# Reading a nanobody's interface with a DUF5615 protein

The target is a DUF5615 domain-containing protein from Methylobacterium: MKLVVDMNLSIAWIDALERRGFTAAHWSTIGPQDATDEAIMEWARANGAIVLTRDLDFGAALTRNALIAPSVIQLRCGRVELERHLALVTRVLSEHGGPLEIGAIITIEDERVRVRILDPNPIS

The binder is a nanobody (VHH) that starts as: QLQLVESGGGLVQAGGSLRLSCTASGSTIMMGWFRQGPGKEREFVAYIYVDDGWTYYADSVKGRFTISRDNAKNTLYLQMNSLKSEDTAVYYCAAYPRGPEADLVWGKGTRVTVSS

The site on the target has a helical part, running from S94 to I102, and a strand part made of I105, T107 and R112 through I117. Residues are numbered sequentially along each chain, without an antibody numbering scheme. Every structure and outcome here is computed, and none comes from a measurement.

## 1. D103→E

Q: The binder's D103 only grazes the target's R112, V113 and R114. Is D103→E a good idea or a bad idea for predicted binding?

A: Good idea: predicted affinity rises sharply, and this variant becomes the running best. E103 forms a salt bridge with target R112. The charge is unchanged, so the gain probably comes from glutamate's extra methylene, which brings the carboxylate within reach.

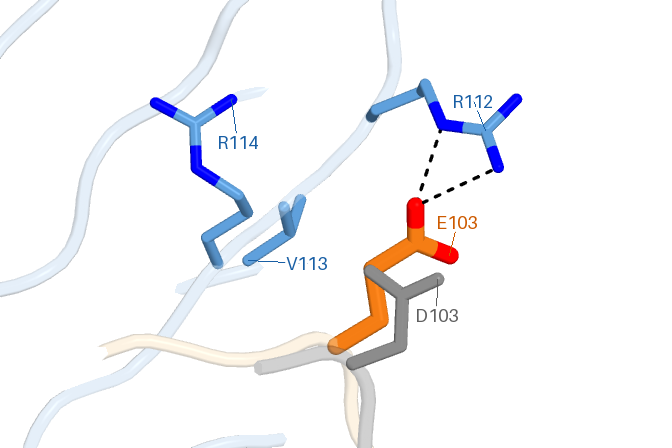
D103→E beside target R112, V113 and R114, with the old side chain gray, the new one orange and target residues blue. Only one of the repeated predictions is pictured each time, with dashes for its possible hydrogen bonds; the description keeps to bonds found in a majority of the models.

## 2. Y56→N

Q: Binder Y56 lies against G97 and G98 in the target's helix. Can the Y56→N variant out-bind the running best?

A: No, it is predicted to fall short. N56 makes only glancing contact with target G98 and E101. Glycines leave the helix backbone exposed, and a flat ring likely covers that surface better than a short amide.

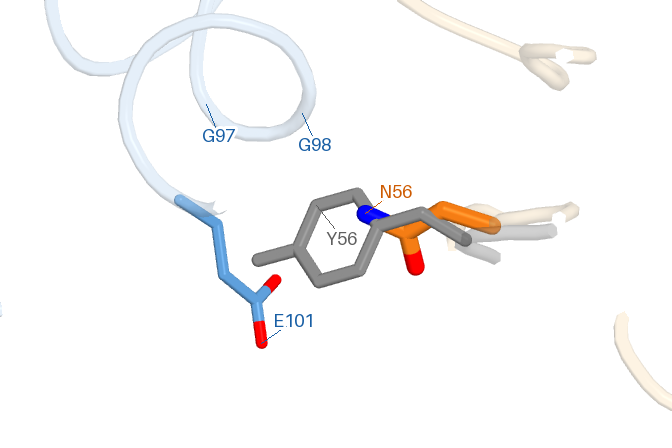
Y56→N with target G97, G98 and E101.

## 3. Y96→W

Q: Binder Y96 hydrogen-bonds to target H96 and nestles against H96, P99, V115 and I117. If Y96→W were made, would binding suffer?

A: Yes, predicted binding would suffer badly, and the variant cannot be placed on the target with confidence. Tryptophan is wider and lacks the hydroxyl, so it may fit poorly between helix and strand while also giving up the hydrogen bond.

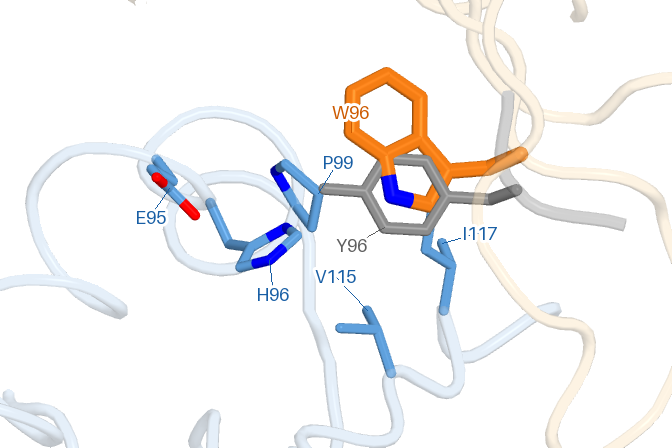
Y96→W among target E95, H96, P99, V115 and I117.

## 4. L104→S

Q: Binder L104 rests on target H96. Does the L104→S variant still hold onto the target as well as before?

A: No, it is expected to hold on far less well. No reliable bound arrangement emerges. Small, polar serine presumably cannot supply the nonpolar surface that leucine sets against the histidine.

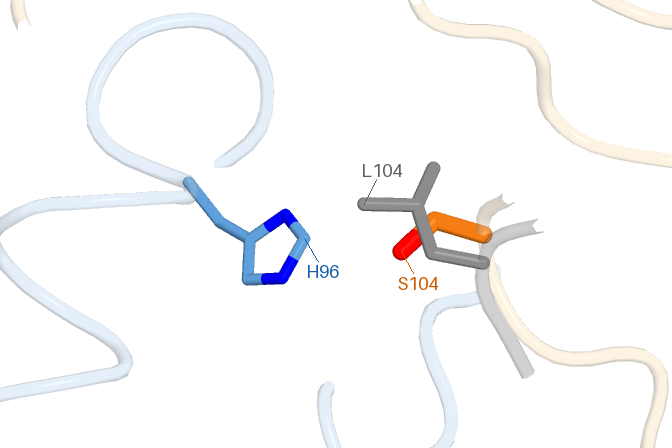
L104→S next to target H96.

## 5. W54→T

Q: Binder W54 covers G98, E101 and I102 on the target's helix. How about W54→T: good idea or bad idea for binding?

A: Bad idea; predicted binding drops steeply, and the nanobody's position becomes uncertain. Threonine is probably too small to span the stretch of helix that the indole ring covers.

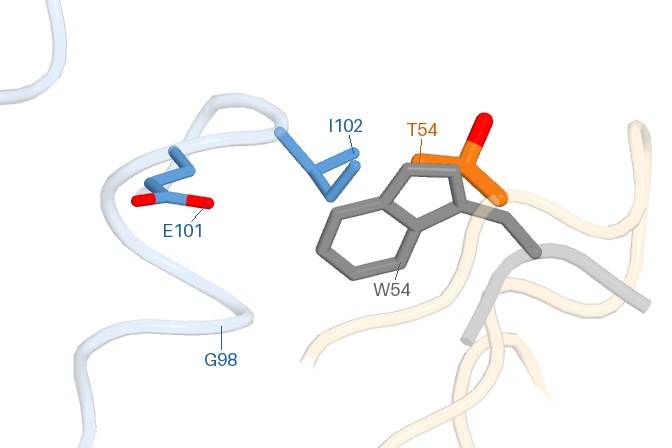
W54→T with target G98, E101 and I102.

## 6. Y47→S

Q: Binder Y47 hydrogen-bonds to the backbone of target E95 and presses against G98 and P99. Can the Y47→S variant out-bind the running best?

A: No, it falls far short in the prediction, with no dependable docking. Serine keeps a hydroxyl, but likely holds it too far from the target's backbone, and it has no ring to lay against the helix.

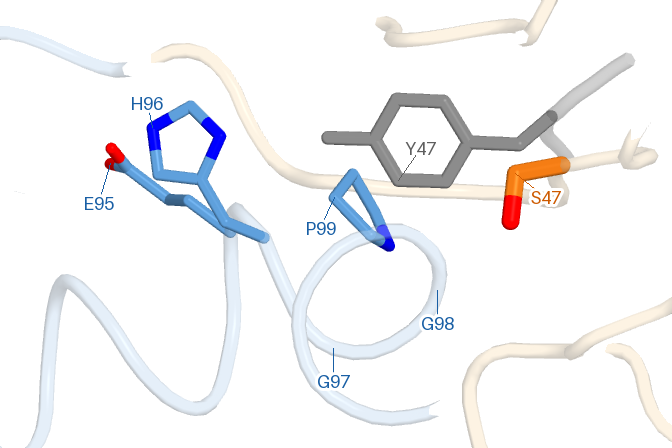
Y47→S beside target E95 through P99.

## 7. Y47→N

Q: The running best still has Y47, bonded to the target's E95 backbone and touching G98 and P99. If Y47→N were made, would binding suffer?

A: Yes, computed binding would suffer greatly. The complex is too uncertain to assign contacts. Asparagine can donate a hydrogen bond, but that ability seems insufficient without tyrosine's length and flat face.

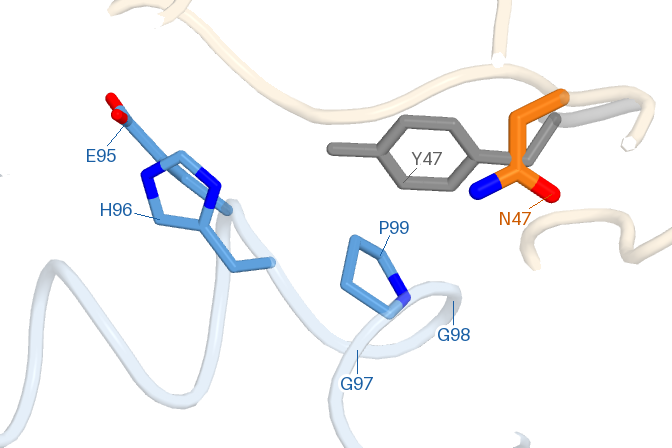
Y47→N, laid onto the earlier design's pose, with target E95 through P99.

## 8. Y47→A

Q: Y47→A puts a methyl group in place of the binder side chain that meets target E95, G98 and P99. Does this variant hold on as well as before?

A: No, its modelled hold is much weaker, and it finds no convincing placement. Small replacements fare badly here whether polar or nonpolar, which suggests that reach and packing matter. These variants do not separate the ring's contribution from the hydroxyl's.

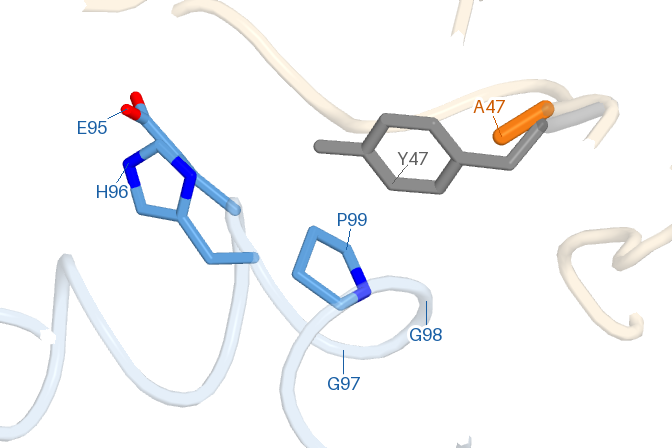
Y47→A, superimposed on the earlier design's pose, with target E95 through P99.

## 9. A102→T

Q: Binder A102 shares a backbone-to-backbone hydrogen bond with target V115. Is A102→T a good idea or a bad idea for binding?

A: Good idea: predicted affinity rises, and T102 joins E103 in the running best. Threonine keeps the backbone bond and adds packing against V115, plausibly because a short, β-branched residue suits strand-like pairing.

Elsewhere, binder E103 now leans on target R114. The binder also loses Y96's contact with target I117, R98's salt bridge to target D119 and E101's hydrogen bond to target T107, so the gain is the net result of a trade.

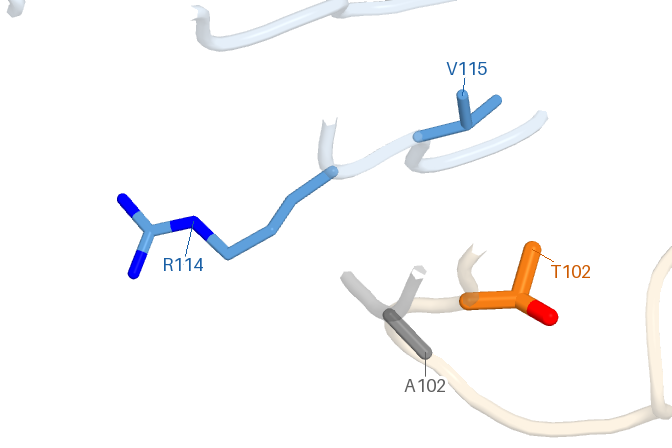
A102→T with target R114 and V115.

## 10. T102→W

Q: Binder T102 now meets target V115 through both a backbone bond and packing. Can the T102→W variant out-bind the running best?

A: No, it is predicted to fall well behind, and its binding geometry is unresolved. With the two backbones so close, a bulky indole may have no room unless it pushes them apart.

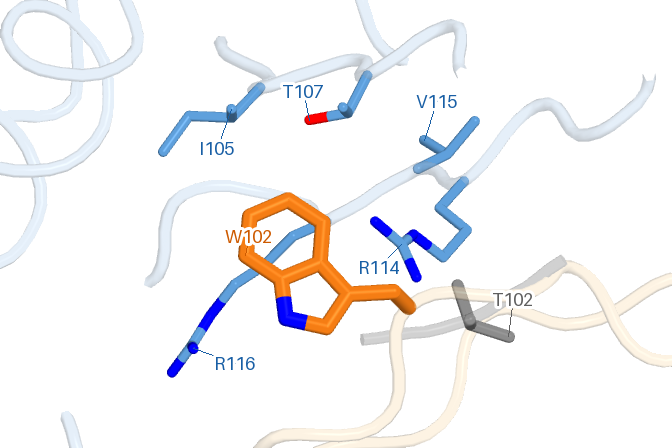
T102→W among target I105, T107, R114, V115 and R116.

## 11. T102→L

Q: Binder T102 remains bonded to, and snug against, target V115. If T102→L were made, would binding suffer?

A: Yes, predicted binding would suffer heavily, leaving no trustworthy picture of the complex. Leucine extends farther than threonine and branches one carbon later. Together with the tryptophan result, this points to a tight space where size matters more than hydrophobicity.

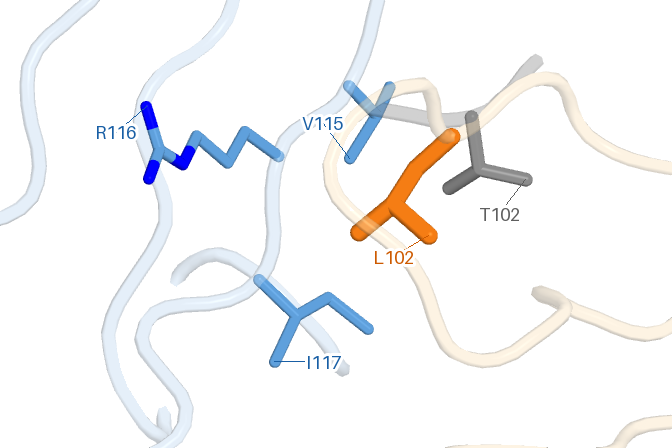
T102→L with target V115, R116 and I117.

## 12. P100→D

Q: Binder P100 just brushes target V115 and R116. Does the P100→D variant still hold onto the target as well as before?

A: No, its predicted hold is far weaker, and the nanobody has no well-defined position. Proline's faint contacts do not explain so large a loss. Aspartate may disturb the loop, since its short side chain keeps a charge close to the backbone.

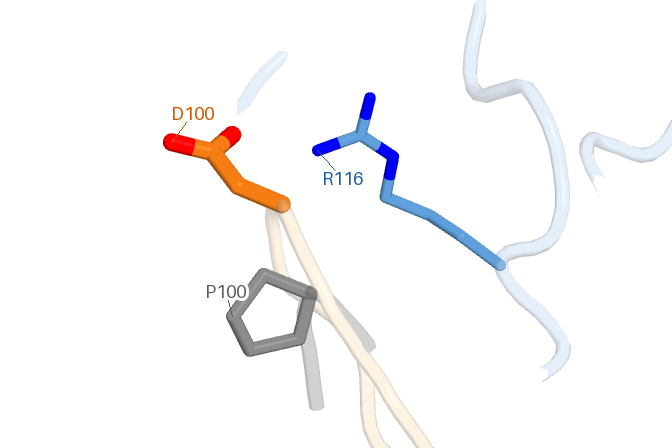
P100→D next to target R116.

## 13. E101→W

Q: In the running best, the binder's E101 lies against target R114. Is E101→W a good idea or a bad idea for binding?

A: Good idea: computed affinity rises, and W101 is carried forward with T102 and E103. It spreads across target I105, R114, V115 and R116. Binder M30 also gains contact with target I117, and binder Y56 with the target's own E101.

Arginines might seem to call for an acid, but their long stems and flat, charged tips also suit aromatic rings. Broad coverage of this strand surface probably outweighs the lost negative charge.

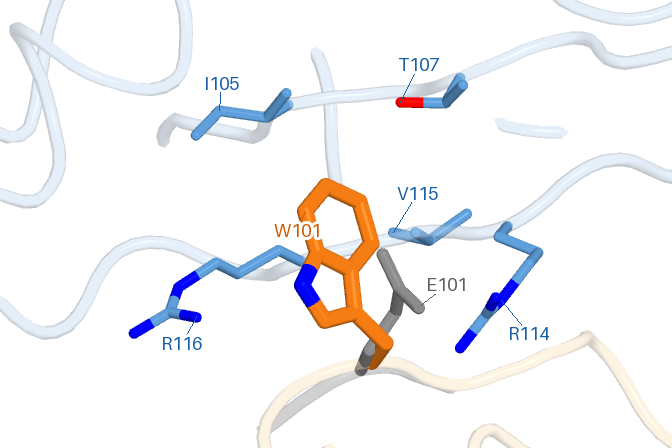
E101→W with target I105, T107, R114, V115 and R116.

## 14. L104→Y

Q: Binder L104 sits against target H96. Can the L104→Y variant out-bind the running best?

A: No, its predicted binding is far poorer, and no credible bound structure appears. Tyrosine may be too long and rigid for the space. Since serine also fares badly, the position seems to need a medium-sized nonpolar side chain.

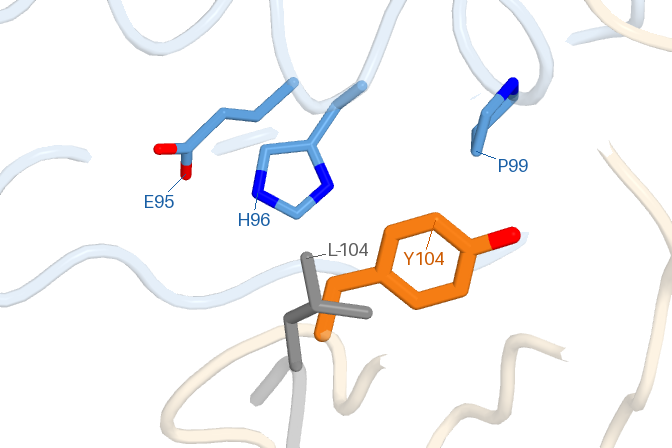
L104→Y beside target E95, H96 and P99.

## 15. W101→Y

Q: Binder W101 spans target I105, R114, V115 and R116. If W101→Y were made, would binding suffer?

A: Yes, modelled binding would suffer. Y101 keeps contact with the arginines but not with I105 or V115. Binder M30 also loses its contact with target I117, and a salt bridge between binder R42 and target E95 disappears. The larger ring system likely helps by reaching the nonpolar residues as well as the arginines.

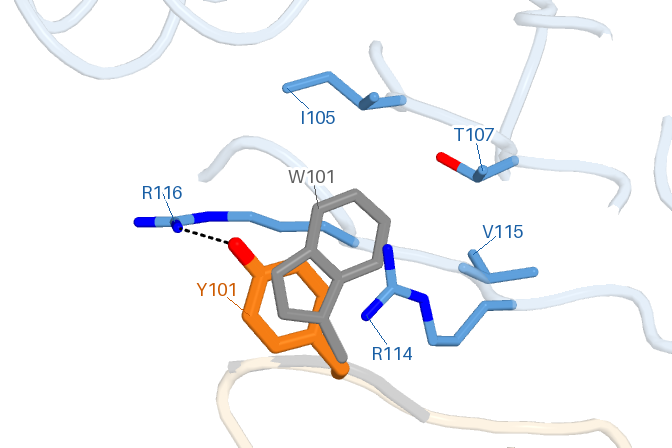
W101→Y among target I105, T107, R114, V115 and R116.

## 16. P100→E

Q: Binder P100 has only light contact with target V115 and R116. Does the P100→E variant still hold onto the target as well as before?

A: Yes, about as well in the prediction, so the running best keeps its proline. E100 lies along target R116 and forms a salt bridge with it. That benefit may be offset by the cost of shedding water or by a more flexible loop. Proline is evidently replaceable, and glutamate's longer reach could explain why it is tolerated where aspartate is not, although binder position 101 also differs between those two variants.

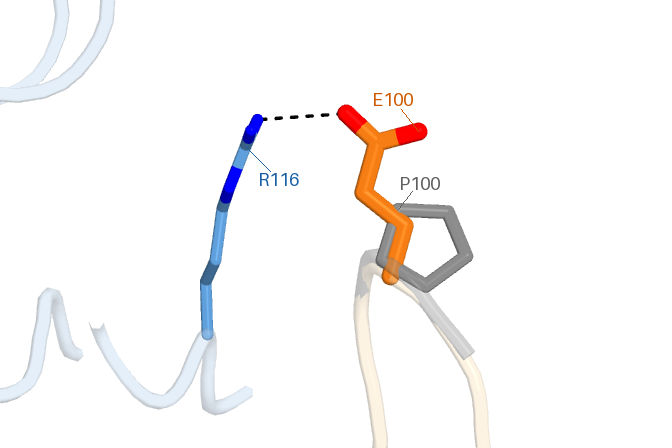
P100→E next to target R116.

## The best design and what the target wants

The overall best design carries D103→E, A102→T and E101→W. It ranks far above the start, and its predicted interface is a confident one.

Its sequence is: QLQLVESGGGLVQAGGSLRLSCTASGSTIMMGWFRQGPGKEREFVAYIYVDDGWTYYADSVKGRFTISRDNAKNTLYLQMNSLKSEDTAVYYCAAYPRGPWTELVWGKGTRVTVSS

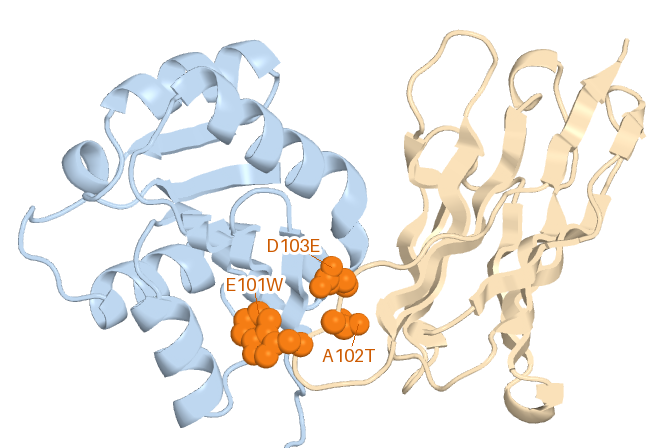
The whole final complex, with the target pale blue, the binder pale orange and the side chains that differ from the start as orange spheres.

Against the target's helix, the predictions favor broad aromatic side chains. Binder Y47, W54 and Y56 cover the surface around target G98, with Y47 also bonding to the E95 backbone. Around target H96, they favor a hydrogen-bonding tyrosine at binder position 96 and a medium-sized nonpolar residue, leucine, at 104.

Along the strands, they favor tryptophan at binder position 101 to cover both arginines and nonpolar residues, a compact threonine at 102 where the backbones pair, and glutamate at 103 to reach target R112. Binder position 100 accepts proline or glutamate, a reminder that an added salt bridge need not improve predicted binding.

The predictions argue against shrinking the binder's aromatics at 47, 54 and 56 or its tryptophan at 101. They also disfavor tryptophan at 96, aspartate at 100, bulky residues at 102, and serine or tyrosine at 104.